Biochemist: Which surface of the target, a MOSC domain-containing protein from Gemmatimonadetes, does this 70-residue minibinder cover?

The target sequence is: MTGGGARPRRSGRIDGAAWTLYDAARAPSGVGLGYFVCDDSGMGDRRAALPAGLALADLDDDAFRALWEAGRPLTSTERRVVDDSGAIWLAQGVGPVWAERGSAAGTTGLRLRCISAQCPVVELNGATLSEMSDAELSARLGAPEGVVPSSD

The starting binder is: SKFYEKILKKNVKLLAETFEKLIEKLKKQGNYEKAEKFAKMKEELKNKPIKELFDGIEYVIYEIEPYYNQ

The predicted pose of the binder on its target:
Amino acid sequence: MTGGGARPRRSGRIDGAAWTLYDAARAPSGVGLGYFVCDDSGMGDRRAALPAGLALADLDDDAFRALWEAGRPLTSTERRVVDDSGAIWLAQGVGPVWAERGSAAGTTGLRLRCISAQCPVVELNGATLSEMSDAELSARLGAPEGVVPSSD
Amino acid sequence: SKFYEKILKKNVKLLAETFEKLIEKLKKQGNYEKAEKFAKMKEELKNKPIKELFDGIEYVIYEIEPYYNQ
């Protein structure tokens, strides 16, 4: 465990494909974000709002499917990254919250949040997603702050 | 879909209440700059059309999360 405990998750099938839904974030009110990962290759991740206060274990199959159907694909300013420990992270451009649906024009950096575990947010000021490979992003996730601060 | 819109509308009400509590907390701590920022975000949240909420609600959660437990 690299920081906090594992985030809750729930598996389910959508038309024969296996999916895992992660409880990716919760506001104090209980308002949540769900993050769907297809366990089979080739299908893209989805994100959906979760009902406030509802544990993923309490979703029946119909609710699981309804959330999946309402889910949205990642935008061009978002990308999934898996670190060396297998933890799943969402890299997201930092910019306007309400006016742009994934526009890179206004982003001032990247924010990486762990979807699968309670880990500190990693911020990369000035970085853009299009300029960084998965390997570069993963390397930034593997660099502990309290050890030799940088190799530069 | 009407199912997802219902979730979003309830979530907006609950997030607005969270903003109100955070704004009061920040003012009492003397952090008036952040309190003003969150007040603006609360008003945007309450006034956004439902279609815009589909794309933005999760970013709002990420913006407030670092400050909730302070």
């Amino acid at each position: 465990m690299t920081g906090g405990g594992a985030r809750p998750r729930r598996s389910g099938r959508i038309d024969g494909a296996a999916w895992t839904l992660y409880d990716a974030a919760r506001a104090p009110s209980g308002v949540g974000l769900g993050y769907f990962v297809c366990d089979d290759s080739g299908m893209g991740d989805r994100r959906a709002a979760l009902p406030a206060g509802l544990a993923l274990a309490d979703l029946d199959d119909d609710a699981f499917r309804a959330l999946w159907e309402a889910g949205r694909p990642l935008t061009s300013t978002e990308r999934r990254v898996v670190d060396d420990s297998g933890a799943i992270w969402l890299a997201q451009g930092v910019g306007p919250v309400w006016a742009e649906r994934g526009s890179a024009a206004g982003t001032t950096g990247l924010r990486l949040r762990c979807i699968s575990a309670q880990c500190p947010v990693v911020e990369l000021n000035g970085a853009t997603l299009s300029e960084m490979s998965d390997a570069e992003l993963s390397a930034r996730l593997g660099a502990p702050e309290g050890v030799v601060p940088s190799s530069d | 879909s009407k199912f997802y819109e219902k979730i979003l509308k309830k979530n907006v009400k609950l997030l607005a209440e969270t903003f109100e509590k955070l704004i009061e907390k920040l003012k009492k701590q003397g952090n008036y700059e952040k309190a003003e920022k969150f007040a603006k975000m609360k008003e945007e949240l309450k006034n956004k059309p439902i279609k815009e909420l589909f794309d933005g609600i999760e970013y709002v959660i990420y913006e407030i999360e670092p400050y909730y437990n302070q």

Structural biologist: Its first and third helices cover a largely nonpolar patch that includes the target's Val31, Leu33, Ala49 and Leu67, with several arginines alongside. All structures and binding outcomes here are computed, not measured.

Biochemist: The first trial is Asn11Asp. In helix 1, Asn11 touches the target's Val31 and hydrogen-bonds to its Leu50 backbone. How does the variant fare against the starting binder?

Structural biologist: It is predicted to fare far worse, and no reliable bound arrangement emerges. Aspartate lacks asparagine's hydrogen-bond donor and puts a charge beside nonpolar groups, either of which could be responsible.

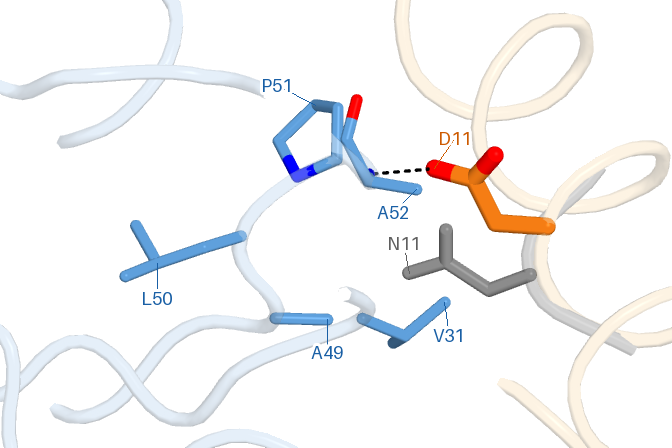
Asn11Asp is shown with the old side chain in gray, the new one in orange, and target residues, including Val31 and Leu50, in blue. Here and below, any dashes link polar atoms that lie close in one sampled model; only those that persist from model to model count as bonds in the text.

Biochemist: The binder's Leu15, one turn along, also rests on the target's Val31. Any binding penalty from Leu15Tyr?

Structural biologist: Yes, a large predicted penalty. The binder's placement becomes uncertain, perhaps because tyrosine's rigid ring cannot fit where leucine does.

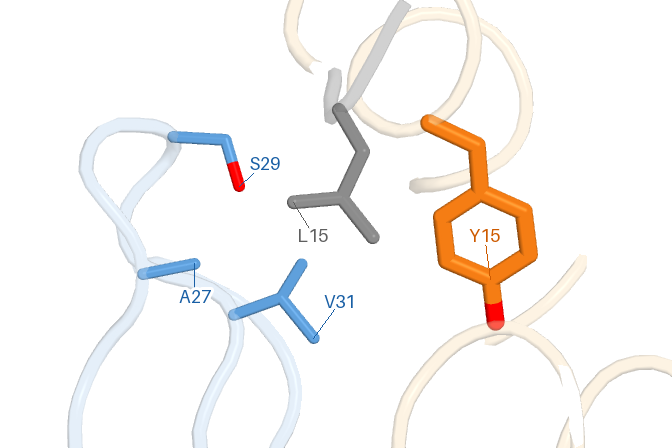
Leu15Tyr is shown near target residues Ala27, Ser29 and Val31.

Biochemist: In helix 3, Ile64 only grazes the target's Ala27. Does Ile64Ala hurt or help binding?

Structural biologist: It hurts in the prediction, leaving no dependable pose. So light a contact hardly explains that; isoleucine may also support the binder's own fold.

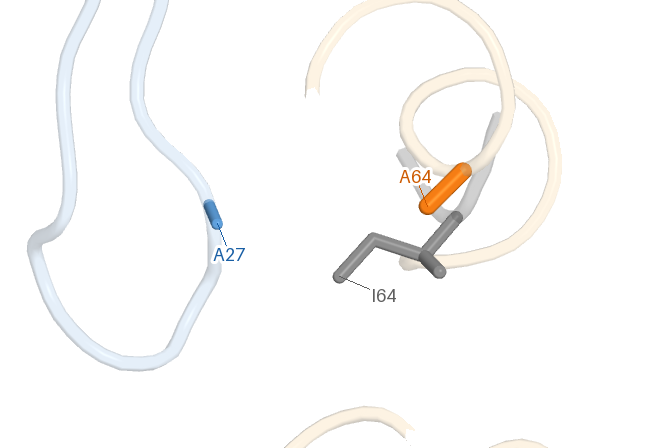
Ile64Ala is shown beside the target's Ala27.

Biochemist: Tyr4, early in helix 1, lies against the target's Ala49 and Ala70 and hydrogen-bonds to the Ala49 backbone. Rank Tyr4Pro against the current lead.

Structural biologist: The lead is predicted to bind far more strongly, and the variant cannot be placed with confidence. Proline removes both ring and hydroxyl, and may distort the helix too.

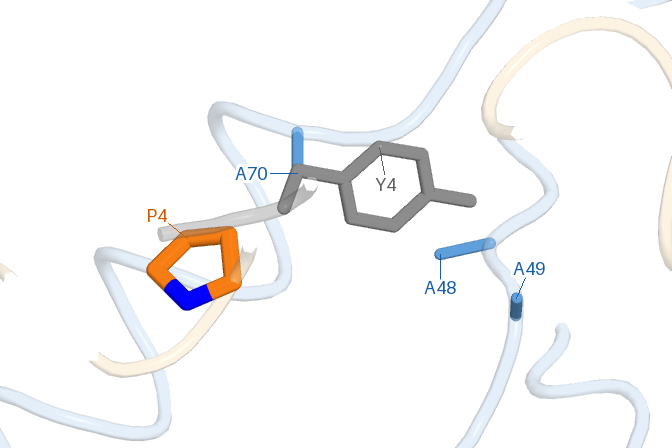
Tyr4Pro is shown with target residues Ala48, Ala49 and Ala70.

Biochemist: The binder's Phe3 contacts Ala66 and Leu67 on a target helix, while its Leu15 meets the target's Val31. How does Phe3Trp+Leu15Ala change binding?

Structural biologist: It sharply erodes predicted binding, with no trustworthy contacts to inspect. Alanine may leave Val31 poorly covered, or tryptophan may crowd its site; this trial cannot separate the two.

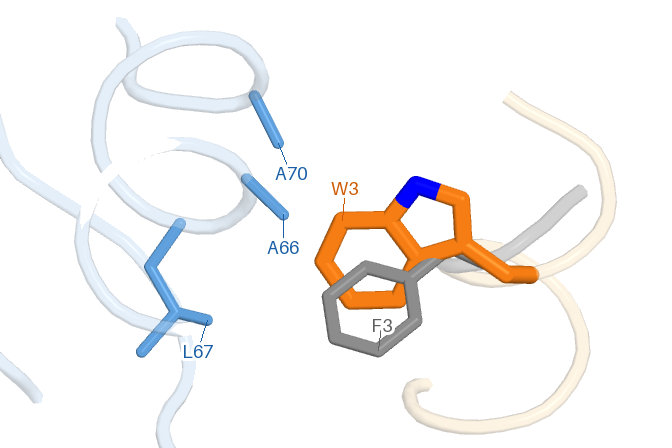
Phe3Trp, with the variant overlaid on the earlier pose, is shown near target residues Ala66, Leu67 and Ala70.

Biochemist: Glu58 in helix 3 sits against the target's Leu33 and Arg47. How does Glu58Lys fare against the current lead?

Structural biologist: Far worse, by prediction, and its position on the target is unresolved. Reversing the charge probably sets up repulsion with Arg47.

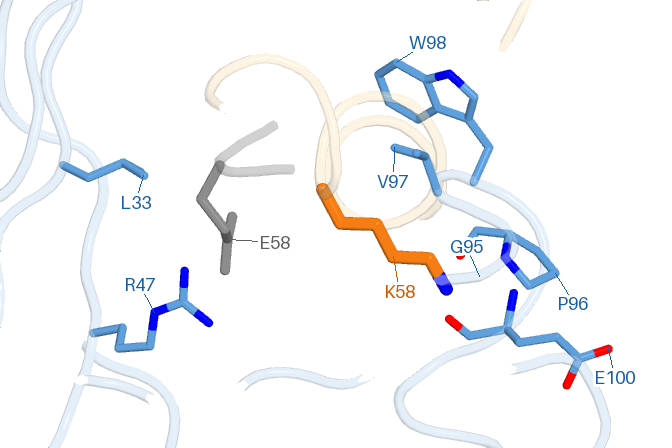
Glu58Lys is overlaid on the earlier pose, with target residues including Leu33, Arg47 and Trp98.

Biochemist: The binder's Glu63 forms a salt bridge with the target's Arg111. Any penalty from Glu63Asp?

Structural biologist: Yes, a heavy one is computed, without a convincing complex. Aspartate keeps the charge but is one carbon shorter, which suggests that reach matters here.

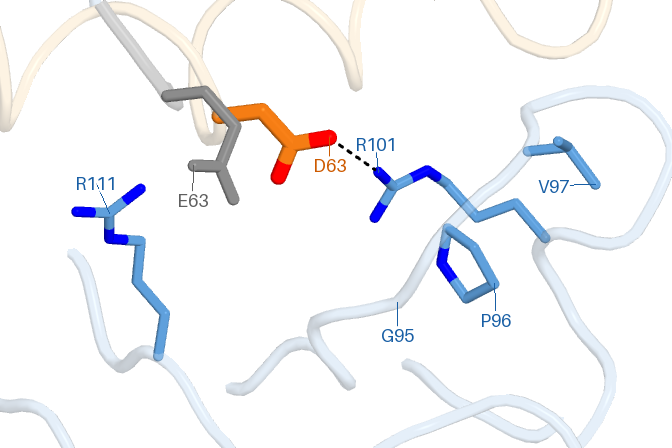
Glu63Asp is shown with target residues including Val97, Arg101 and Arg111.

Biochemist: Glu63Met replaces that same partner of the target's Arg111. Does it hurt or help?

Structural biologist: It is expected to hurt, and the docking is again uncertain. Methionine offers length without charge, so the two substitutions together suggest that this position needs both.

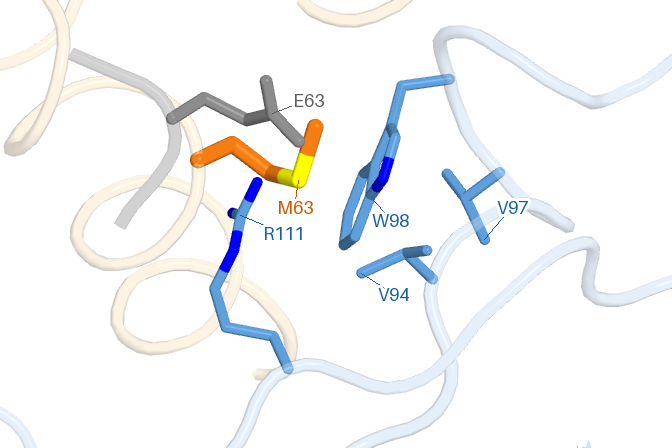
Glu63Met is shown with target residues Val94, Val97, Trp98 and Arg111.

Biochemist: In helix 1, Ile7 leans on the target's Pro51, and Leu8 just brushes its Ala49. Which should bind more strongly, Ile7Leu+Leu8Gln or the current lead?

Structural biologist: The lead, by a wide predicted margin. The variant has no well-defined binding mode. Altered branching at position 7 or added polarity at position 8 could spoil the packing, but neither is tested alone.

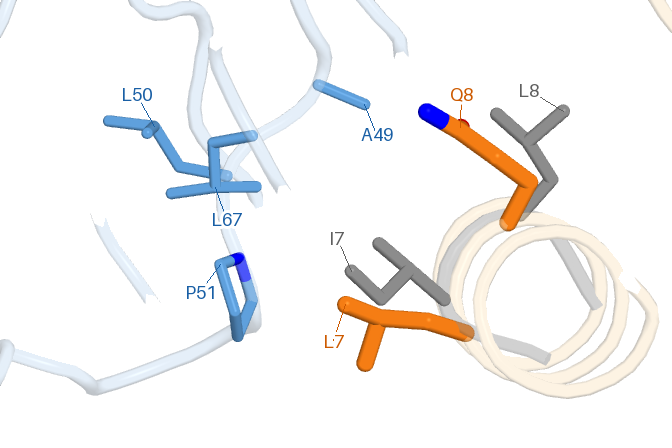
Ile7Leu+Leu8Gln is overlaid on the earlier pose, near target residues Ala49, Leu50, Pro51 and Leu67.

Biochemist: Back to the binder's Leu15, on the target's Val31. How does Leu15Phe change binding?

Structural biologist: It greatly weakens modelled binding, and no clear pose results. Since phenylalanine and tyrosine both do badly, the ring's bulk or shape is a likelier problem than tyrosine's hydroxyl.

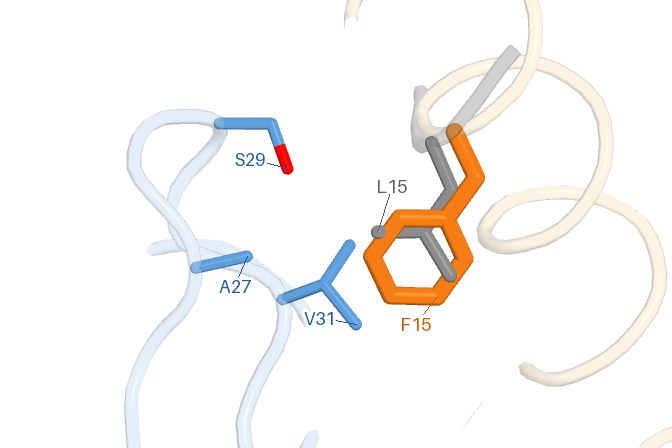
Leu15Phe is overlaid on the earlier pose, near target residues Ala27, Ser29 and Val31.

Biochemist: Thr18 in helix 1 scarcely reaches the target's Ser29, and Glu65 in helix 3 makes a salt bridge with its Arg113. How does Thr18Glu+Glu65Ser fare against the current lead, still the starting binder?

Structural biologist: It is predicted to fare better and becomes the current lead. Glu18 lies against the target's Ala27 and Pro28 and hydrogen-bonds to its Ser29 backbone. Ser65 holds Arg113 through a hydrogen bond, and the binder's Tyr62 gains contact with the target's Leu90. Glutamate's longer reach may help, though this trial alone cannot credit either mutation.

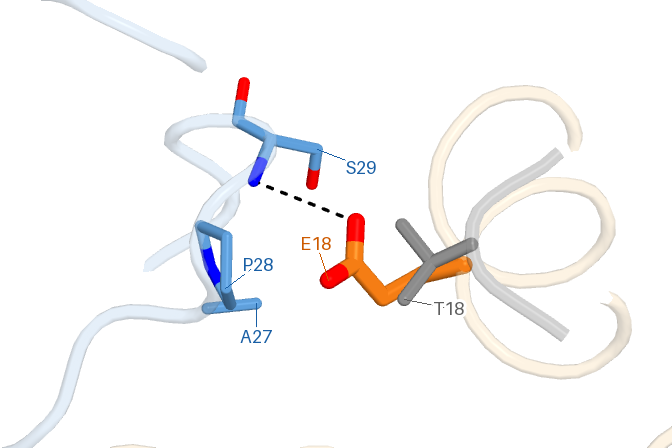
Thr18Glu is shown beside target residues Ala27, Pro28 and Ser29.

Biochemist: Asp55 in helix 3 forms a salt bridge with the target's Arg72, and its backbone hydrogen-bonds to the target's Arg101. Any penalty from Asp55Glu?

Structural biologist: Yes, a predicted penalty, so Asp55 stays. Glu55 rests on Arg72 and forms salt bridges with both arginines, while the binder's Glu44 gains a hydrogen bond to the target's Trp98. However, the binder's Tyr4 loses contact with the target's Ala48. These contacts don't readily explain the result; the longer side chain might shift the binder.

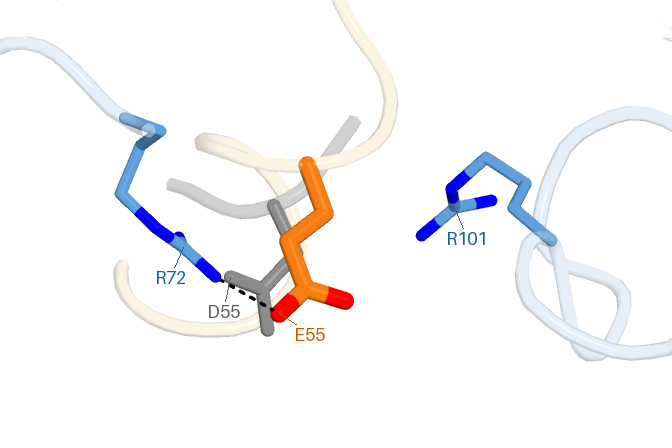
Asp55Glu is shown with target residues Arg72 and Arg101.

Biochemist: The binder's Glu18 now touches the target's Ala27 and Pro28 and bonds to its Ser29 backbone. Does Glu18Thr, with Ser65 retained, hurt or help?

Structural biologist: It hurts badly in the prediction, and the pose becomes unreliable. This isolates Glu18 as important alongside Ser65, probably because threonine is too short to engage that target loop well. Glu18 stays, and whether Ser65 adds anything remains open.

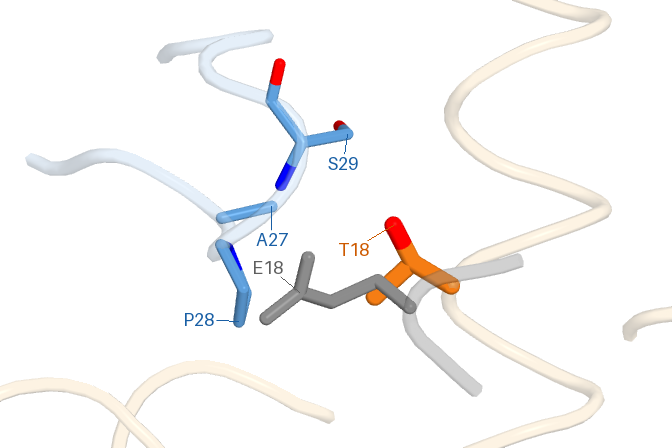
Glu18Thr is shown beside target residues Ala27, Pro28 and Ser29.

Biochemist: The binder's Phe3 sits on the target's Ala66 and Leu67. Rank Phe3Trp alone against the current lead.

Structural biologist: The variant is predicted to bind more strongly and takes over as lead. Trp3 keeps both contacts and reaches the target's Ala63, so its larger ring plausibly covers more of that nonpolar helix. The binder's Phe54 also gains the target's Leu33, Arg47 and Ala48, while binder residues Leu53, Tyr59 and Tyr62 lose the target's Trp98, Gln92 and Leu90, respectively. This points to Leu15Ala as the problem in the earlier pair, although the background has changed too.

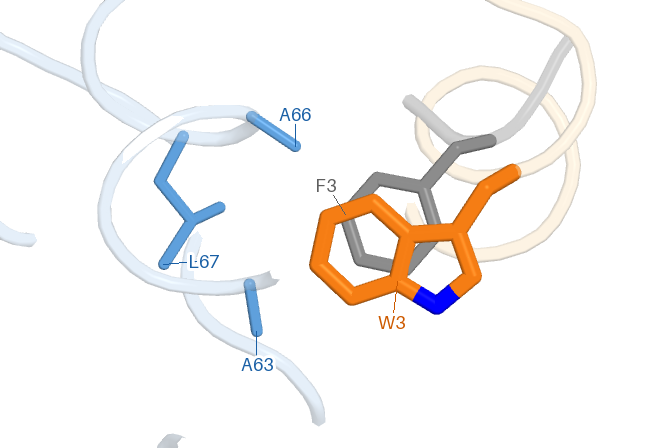
Phe3Trp is shown with target residues Ala63, Ala66 and Leu67.

Biochemist: Next door, the binder's Tyr4 now contacts the target's Ala48, Ala49, Leu67 and Ala70, and still hydrogen-bonds to the Ala49 backbone. How does Tyr4Trp change binding?

Structural biologist: It severely erodes computed binding, leaving no credible placement, so Tyr4 stays. Like proline, tryptophan lacks the hydroxyl, and its wider ring may not fit among those residues.

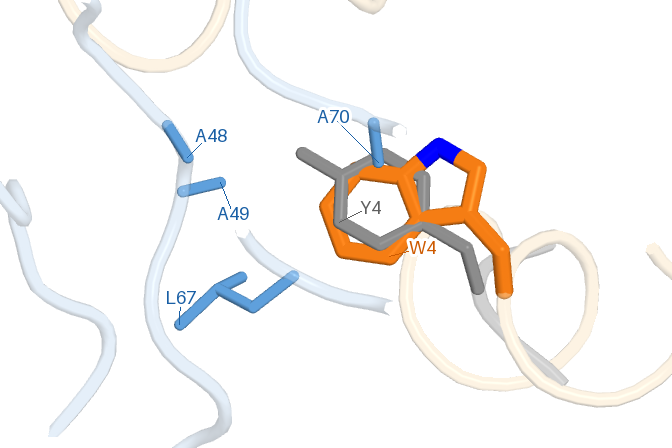
Tyr4Trp is shown with target residues Ala48, Ala49, Leu67 and Ala70.

Biochemist: Near the end of helix 3, Tyr68 rests on the target's Pro28. How does Tyr68Trp fare against the current lead?

Structural biologist: Far better, by prediction, and it is carried forward. Trp68 spans the target's Arg26, Ala27 and Pro28. The binder's Glu44 and Val60 lose contact with the target's Trp98, and its Glu18 gives up a hydrogen bond to the target's Ser29, though one to that residue's backbone remains. The broader packing of the indole ring probably outweighs those losses.

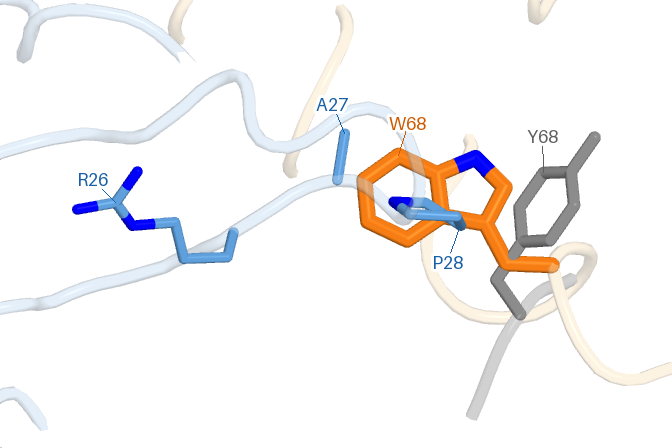
Tyr68Trp is shown with target residues Arg26, Ala27 and Pro28.

Biochemist: Which design comes out best overall?

Structural biologist: The one carrying Phe3Trp+Thr18Glu+Glu65Ser+Tyr68Trp. It is predicted to bind far better than the starting binder, and its interface is modelled with confidence.

Its sequence is: SKWYEKILKKNVKLLAEEFEKLIEKLKKQGNYEKAEKFAKMKEELKNKPIKELFDGIEYVIYEISPYWNQ

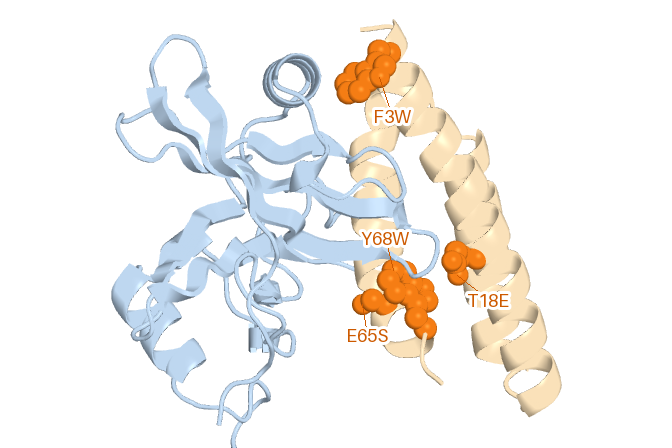
The whole final complex is shown with the target in pale blue, the binder in pale orange, and side chains that differ from the start as orange spheres.

Biochemist: So what does this target want from a binder?

Structural biologist: The predictions favor tryptophan near both ends of the binder, at position 3 against the target's Ala63, Ala66 and Leu67, and at position 68 over its Arg26 to Pro28 stretch. Elsewhere in helix 1, fit seems to count for more than size. Tyr4, Asn11 and Glu18 hydrogen-bond to the target's backbone, while Leu15 offers an aliphatic surface to the target's Val31.

In helix 3, the modelled interface sets nonpolar or aromatic Phe54, Ile61 and Tyr62 around the target's Leu33. It also pairs acids with target arginines: short Asp55 with Arg72 and Arg101, Glu58 with Arg47, and Glu63 with Arg111.

The predictions argue against swapping acid lengths at binder positions 55 and 63, removing the charge at 63, reversing it at 58, or putting aspartate at 11. They also disfavor aromatic rings at 15, proline or tryptophan at 4, and shortening Glu18 or Ile64.